Engineer: The surface this nanobody covers is a mostly helical patch, bordered by strand residues, on a DUF1330 domain-containing protein from Chloroflexota.

The target sequence is: MPAFVIGQLKEISNPDAFGGYQGAAVPTVVQYGGKLVVNSTKVEGADGDWSPSAVVVLEFESVEQARKWYHSPEYQAVIGQRFDSADSAVIIIDGD

The starting nanobody is: EVQLVESGGGVVQPGGSLRLSCAASGFTVSGVLMYWYRQAAGIERELIAAISNTDHPGYVDSVKGRFTISRDNSENTMYLQMNSLRAEDTGLYYCARPAPGPLLFWNEEYKIWGQGTLVTVSS

The predicted pose of the binder on its target:
Amino acid sequence: MPAFVIGQLKEISNPDAFGGYQGAAVPTVVQYGGKLVVNSTKVEGADGDWSPSAVVVLEFESVEQARKWYHSPEYQAVIGQRFDSADSAVIIIDGD
Amino acid sequence: EVQLVESGGGVVQPGGSLRLSCAASGFTVSGVLMYWYRQAAGIERELIAAISNTDHPGYVDSVKGRFTISRDNSENTMYLQMNSLRAEDTGLYYCARPAPGPLLFWNEEYKIWGQGTLVTVSS
Repeated sequence: MPAFVIGQLKEISNPDAFGGYQGAAVPTVVQYGGKLVVNSTKVEGADGDWSPSAVVVLEFESVEQARKWYHSPEYQAVIGQRFDSADSAVIIIDGD
Repeated sequence: EVQLVESGGGVVQPGGSLRLSCAASGFTVSGVLMYWYRQAAGIERELIAAISNTDHPGYVDSVKGRFTISRDNSENTMYLQMNSLRAEDTGLYYCARPAPGPLLFWNEEYKIWGQGTLVTVSS
């Protein structure tokens, strides 16, 4: 069953550094079989207290593969660049 | 004007090798996230390899161990070395980069693409 990784961005505090993070992170996603299915700043808060400025959705073939990517040495080596450049959160969803 | 031009495609037997080139103009390839995609007939383009802004490559499982992405800054060209080619590798191969800018999210609706080079793997 496919799994999804959803990243929300509330604020990008350093746009150039965030671009560097994305440039470093994309090959790690590719290496572990992830696909970018949403990458948008056109986000509308419909209700609740949830209104991110941007959303990224990655698809993986399974939740096991998504976890393998997230905790991989390759991704963990670059994850600090996201923390340092943006107010963000990431969740992993088992599509089962 | 930012342009990408692919070359090096052709007809090759299964098990053979090809090296594709992606010549860039209007920007330097050094330090730029770049991609290789392929498109089989009747199917959407699929991302198969990427090279990070710091030259770290990533590959999908179907090409890992057989394809190598690289770039040569002195020739302003990215390459895809394809070994052990299989019939399922047949398709149009495109290189791409994100639209220029400091944020990929702010410009993600548009990638800059080449025109593609055809690879046919047949006996």

Numbering runs sequentially along each chain, without an antibody scheme. How should we read the comparisons?

Analyst: All structures and outcomes here are computed predictions, with no experiment behind them. Each design is compared with the parent sequence, meaning the best one up to that point.

Engineer: What do Leu104→Phe and Asn107→Asp do in CDR3?

Analyst: They give a predicted gain, and both carry forward. Phe104 lies against target Gln22 as leucine did, but loses the backbone hydrogen bond to it. Asp107 grazes target Asn39, whereas asparagine had no lasting contact. These contacts don't explain the gain, and neither substitution can be credited alone.

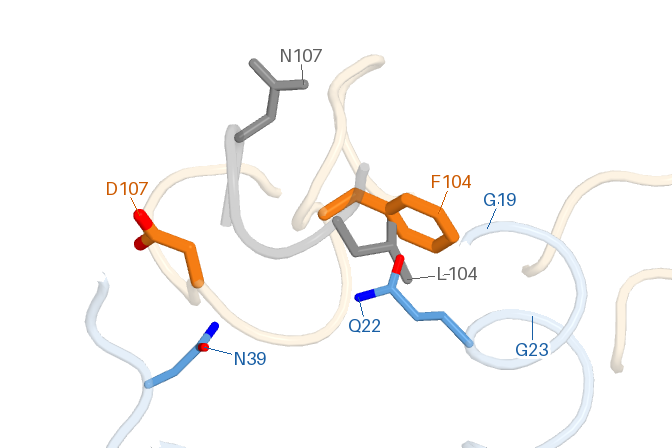
Leu104→Phe and Asn107→Asp near target Gln22 and Asn39, with old side chains gray, new ones orange and target residues blue. The close-ups each come from a single predicted structure, whose polar contacts are dashed; the text goes by what most predictions agree on, which may be fewer bonds.

Engineer: And Ser52→Leu in CDR2, with Trp106→Met and Asp107→Leu in CDR3?

Analyst: That design scores far below the parent sequence and has no reliable binding geometry. In the parent, Ser52 rests on target Pro27, while Trp106 covers target Asn39 and Val56 and bonds to Asn39 through its backbone. Crowding at 52, losing the indole or placing leucine near target Asn39 could each contribute.

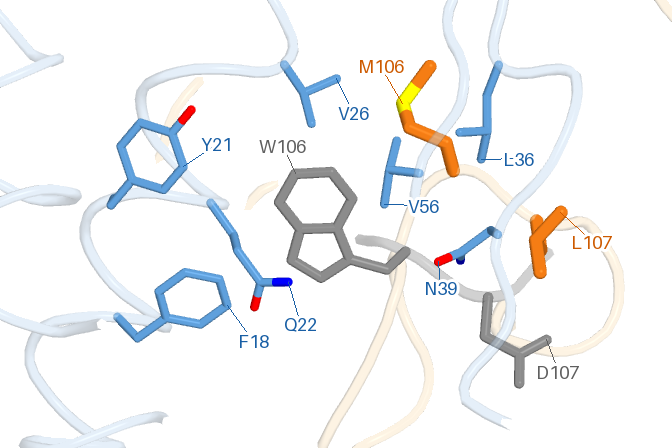
Trp106→Met and Asp107→Leu overlaid on the parent's pose, near target Val26, Asn39 and Val56.

Engineer: How about His56→Ile in CDR2, with Pro102→Thr and Asp107→Asn in CDR3?

Analyst: This is a better predicted binder and becomes the parent sequence. Position 56 still only brushes target Pro27, and 102 still has no stable contact. The restored Asn107 sits against target Asn39 and hydrogen-bonds to it. Elsewhere, binder Tyr59 and Leu103 gain backbone hydrogen bonds to target Gln31 and Gln22 respectively, and binder Lys64 settles against Gln31. The interface may have reseated, though no single substitution can take the credit.

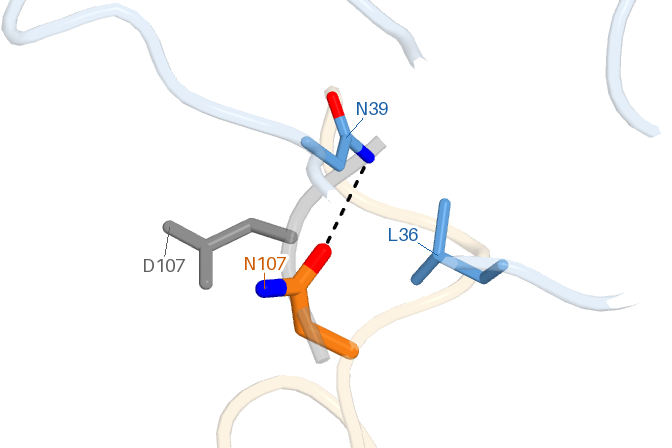
Asp107→Asn beside target Leu36 and Asn39.

Engineer: What does Val32→Ile do in CDR1?

Analyst: It scores about level with the parent sequence, so valine stays. Neither residue keeps contact with the target, which probably leaves the extra carbon nothing to engage.

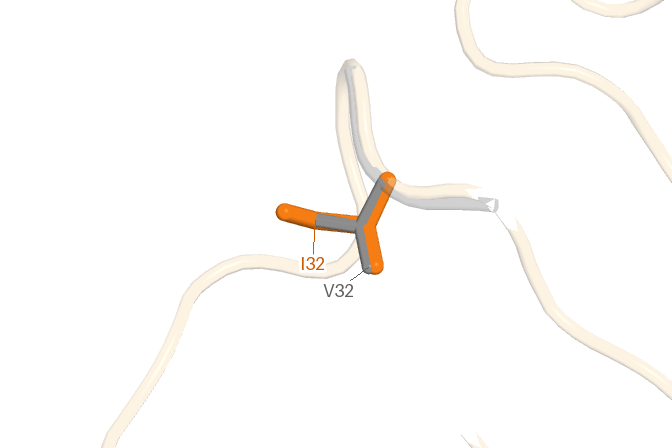
Val32→Ile, with no target residue near enough to draw.

Engineer: And Phe104→Asn in CDR3?

Analyst: It outperforms the parent sequence in silico and is kept. In that parent, the phenyl ring lies against target Ser40 and Thr41. Asparagine instead hydrogen-bonds to target Asn39. A compact amide plausibly suits these polar residues better than an aromatic ring.

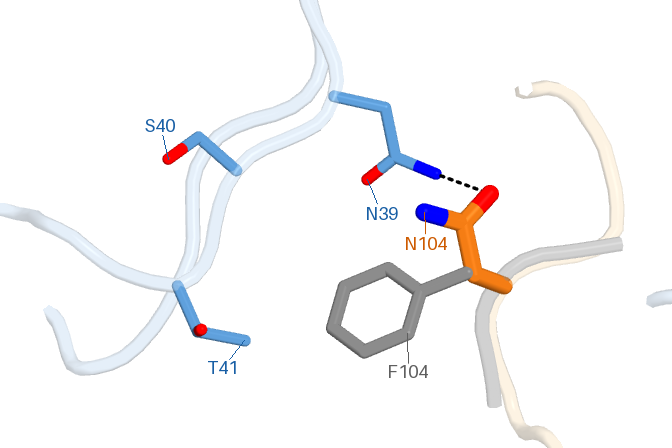
Phe104→Asn beside target Asn39, Ser40 and Thr41.

Engineer: What about its neighbour, Leu103→Thr?

Analyst: That is a predicted loss. Threonine retains the backbone hydrogen bond to target Gln22 but gives up leucine's contact with target Pro15. The shorter, more polar side chain seems unable to reach that nonpolar ring, and leucine stays.

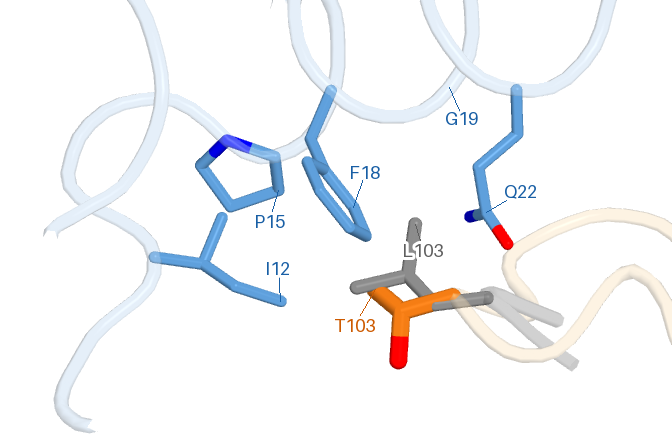
Leu103→Thr near target Pro15, Phe18 and Gln22.

Engineer: How does Leu33→Gln fare in CDR1?

Analyst: It is a much poorer predicted binder, with no dependable placement on the target. Leu33 covers target Gly23, Val26 and Pro27, a nonpolar stretch of helix. Glutamine would probably bury an amide there with few partners to replace the water it sheds.

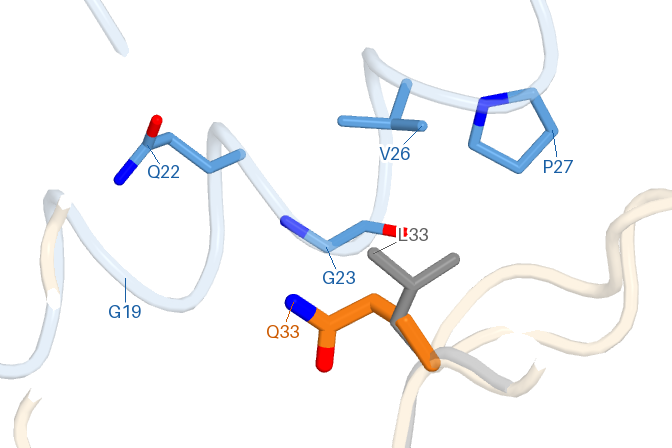
Leu33→Gln overlaid on the parent's pose, near target Gly23, Val26 and Pro27.

Engineer: And Gly58→Gln in CDR2 with Phe105→Asp in CDR3?

Analyst: The predicted loss is large, and the bound arrangement becomes uncertain. Gly58 skims target Pro27, Val30 and Gln31, where a side chain may not fit. Phe105 lies across target Gly19, Gln22 and Gly23. Glycines leave a helix face open to a flat ring, while aspartate would be costly to bury. Either substitution could be responsible.

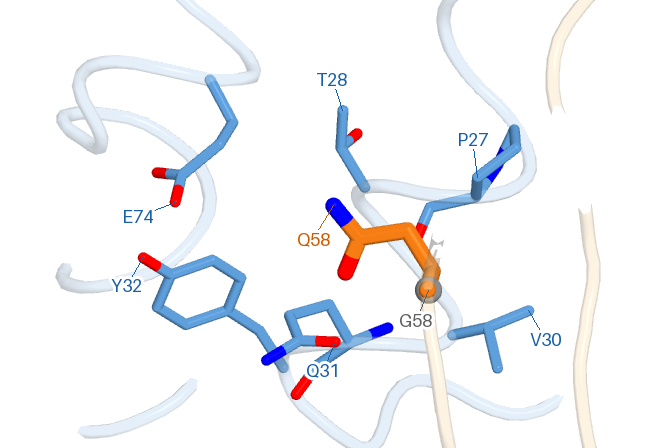
Gly58→Gln overlaid on the parent's pose, near target Pro27, Val30 and Gln31.

Engineer: What happens with Ser52→Tyr in CDR2?

Analyst: It scores far below the parent sequence. Tyrosine trades serine's contact with target Pro27 for Gly23 and Ala24. Meanwhile, binder Asn53 loses its hydrogen bonds to target Gly20 and Gly23 and its close fit against Gly23. The bulky ring appears to displace its neighbour.

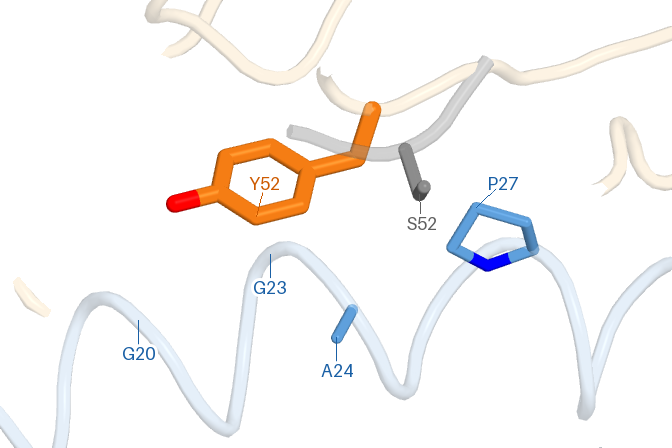
Ser52→Tyr near target Gly20, Gly23, Ala24 and Pro27.

Engineer: And Asn53→Ser, in the same loop?

Analyst: It brings a large predicted loss, leaving no trustworthy model of the complex. Asn53 hydrogen-bonds to the backbone of target Gly20, pairs backbone to backbone with Gly23, and nestles against Gly23 and Ala24. Serine is also polar, but is probably too short to preserve that network.

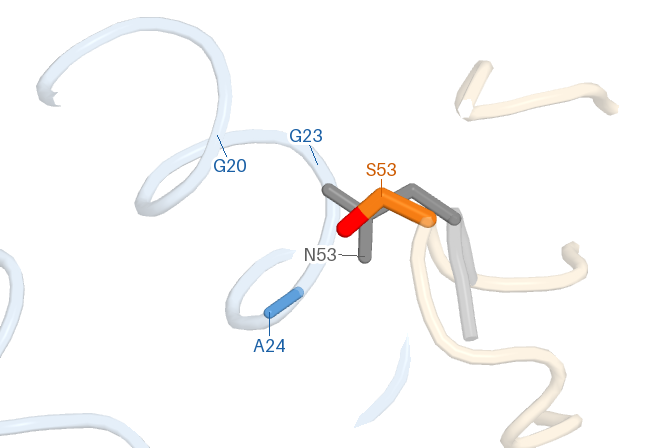
Asn53→Ser overlaid on the parent's pose, near target Gly20, Gly23 and Ala24.

Engineer: What of Ser52→Arg and Tyr59→Phe in CDR2, plus Phe105→Leu in CDR3?

Analyst: That design underperforms badly in silico. Arg52 leaves target Pro27, bonds to the Gly20 backbone and lies along Gly20, Gly23 and Ala24, while binder Asn53 loses the same contacts as with Tyr52. Phe59 keeps the backbone bond to target Gln31. Leu105 retains target Gln22 but swaps the glycines for Val26, and binder Trp106 picks up target Val30. Displacing Asn53 is a plausible cause, although it isn't isolated here.

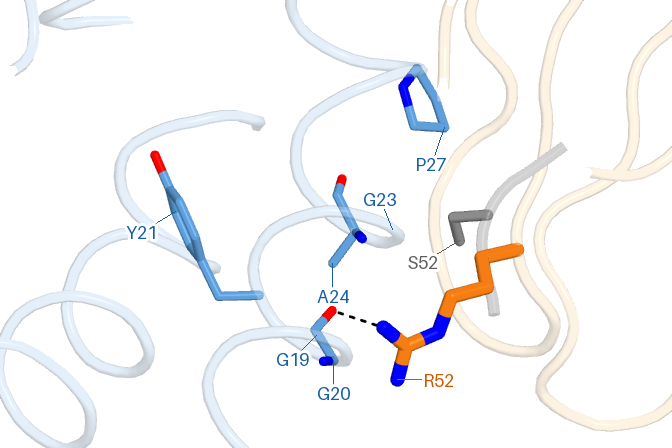
Ser52→Arg near target Gly20, Gly23, Ala24 and Pro27.

Engineer: How does Asn104→Arg compare in CDR3?

Analyst: It is a poorer predicted binder, so asparagine stays. The hydrogen bond moves from target Asn39 to Thr41. A long, charged side chain may pay more in lost flexibility and hydration to make its bond.

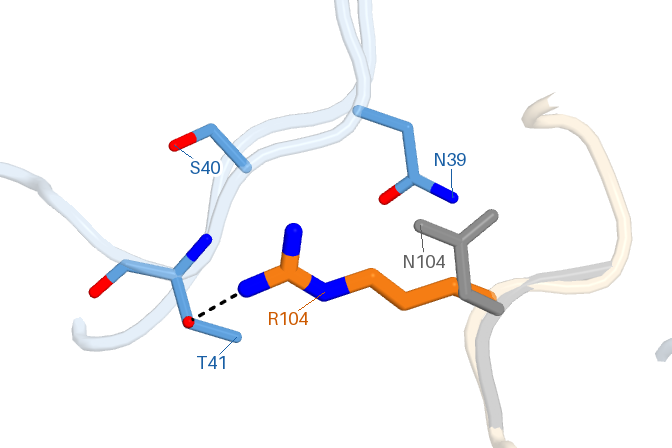
Asn104→Arg beside target Asn39, Ser40 and Thr41.

Engineer: And Leu103→Ser?

Analyst: It scores far below the parent sequence. Serine loses both the contact with target Pro15 and the backbone bond to Gln22, which it now only grazes. Binder Phe105 also comes away from target Gly19. Together with the threonine result, this suggests that leucine helps seat the surrounding CDR3 loop.

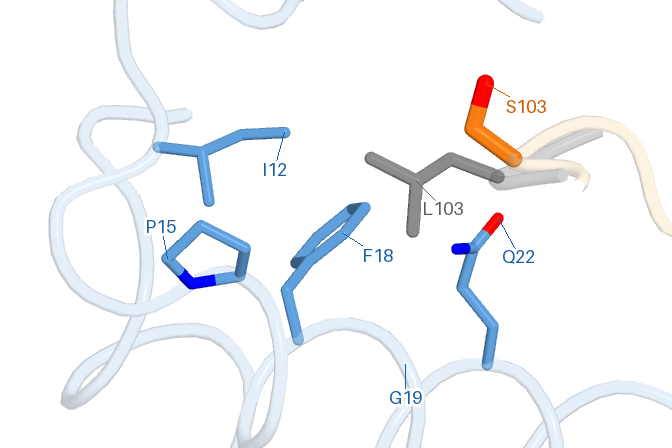
Leu103→Ser near target Pro15, Gly19 and Gln22.

Engineer: What does Asn107→Leu do, further along CDR3?

Analyst: It causes a large predicted loss. In the current parent sequence, Asn107 only brushes target Leu36 and Asn39, whereas leucine sits against Leu36. That hydrophobic pairing looks reasonable, so the contacts don't explain the result.

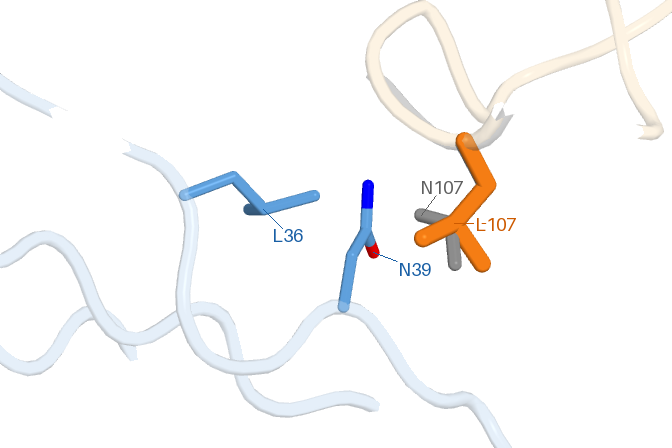
Asn107→Leu beside target Leu36 and Asn39.

Engineer: How about Pro57→Trp and Gly58→Asn in CDR2, with Leu103→Ser?

Analyst: The combination is a much poorer predicted binder and cannot be placed with confidence. Pro57 and Gly58 lightly touch the target around Pro27 and Gln31, where added bulk may crowd the helix. But Ser103 alone forfeits target Pro15 and gives a large loss, so the CDR2 substitutions can't be judged separately.

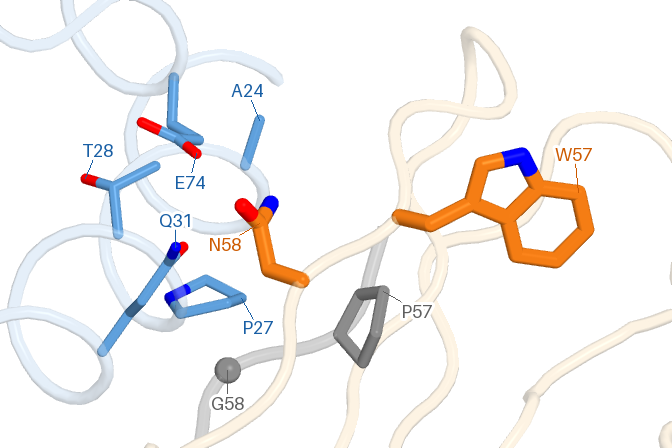
Gly58→Asn and Pro57→Trp overlaid on the parent's pose, near target Pro27, Thr28 and Gln31.

Engineer: And Tyr59→Arg in CDR2, with Leu103→Ile and Phe105→Ser in CDR3?

Analyst: That design underperforms heavily in silico, with no convincing bound orientation. In the parent, Tyr59 bonds through its backbone to target Gln31, Leu103 reaches target Pro15, and Phe105 covers target Gly19, Gln22 and Gly23. Removing the ring at 105 may matter, but so may the added charge at 59 or the altered branching at 103.

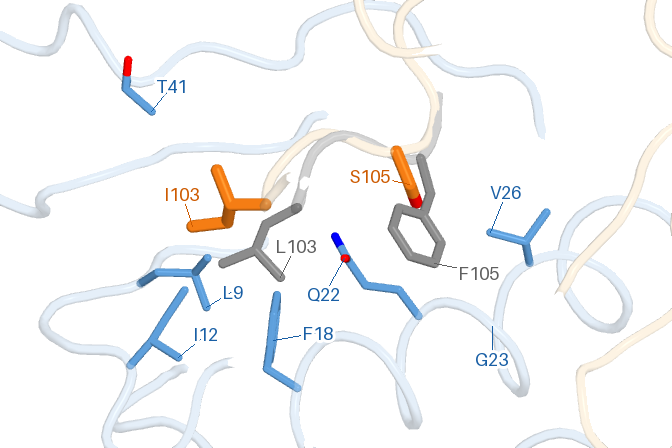
Leu103→Ile and Phe105→Ser overlaid on the parent's pose, near target Phe18, Gln22 and Gly23.

Engineer: Which design ranks highest overall?

Analyst: The one that differs from the start by His56→Ile, Pro102→Thr and Leu104→Asn, with position 107 back at asparagine. It scores far above the starting nanobody, and its interface is confidently predicted.

Its sequence is: EVQLVESGGGVVQPGGSLRLSCAASGFTVSGVLMYWYRQAAGIERELIAAISNTDIPGYVDSVKGRFTISRDNSENTMYLQMNSLRAEDTGLYYCARPAPGTLNFWNEEYKIWGQGTLVTVSS

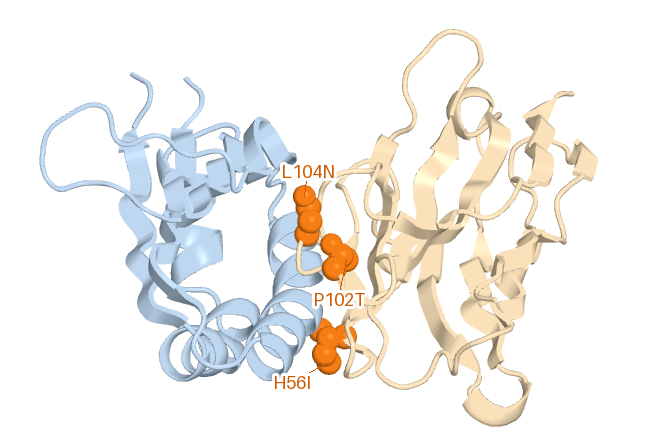
The whole final complex, with the target pale blue, the binder pale orange and side chains differing from the start as orange spheres.

Engineer: So what does this target want from a binder?

Analyst: The predictions favor nonpolar cover for the helical face: binder Leu33 over target Gly23, Val26 and Pro27, and binder Leu103 reaching target Pro15. They also appear to favor aromatics, with Phe105 over the target's glycines and Trp106 against target Val26, Val29, Leu36 and Leu58, although those positions change only in combinations.

Around that core, they favor compact polar residues: Asn53 bonding to the helix backbone, a small Ser52 leaving it room, Asn104 meeting target Asn39, and asparagine over leucine at 107. Binder Tyr59 and Lys64 add hydrogen bonds at target Gln31. The predictions argue against bulk at 52, a shorter side chain at 53, polar replacements at 33 or 103, and arginine at 104.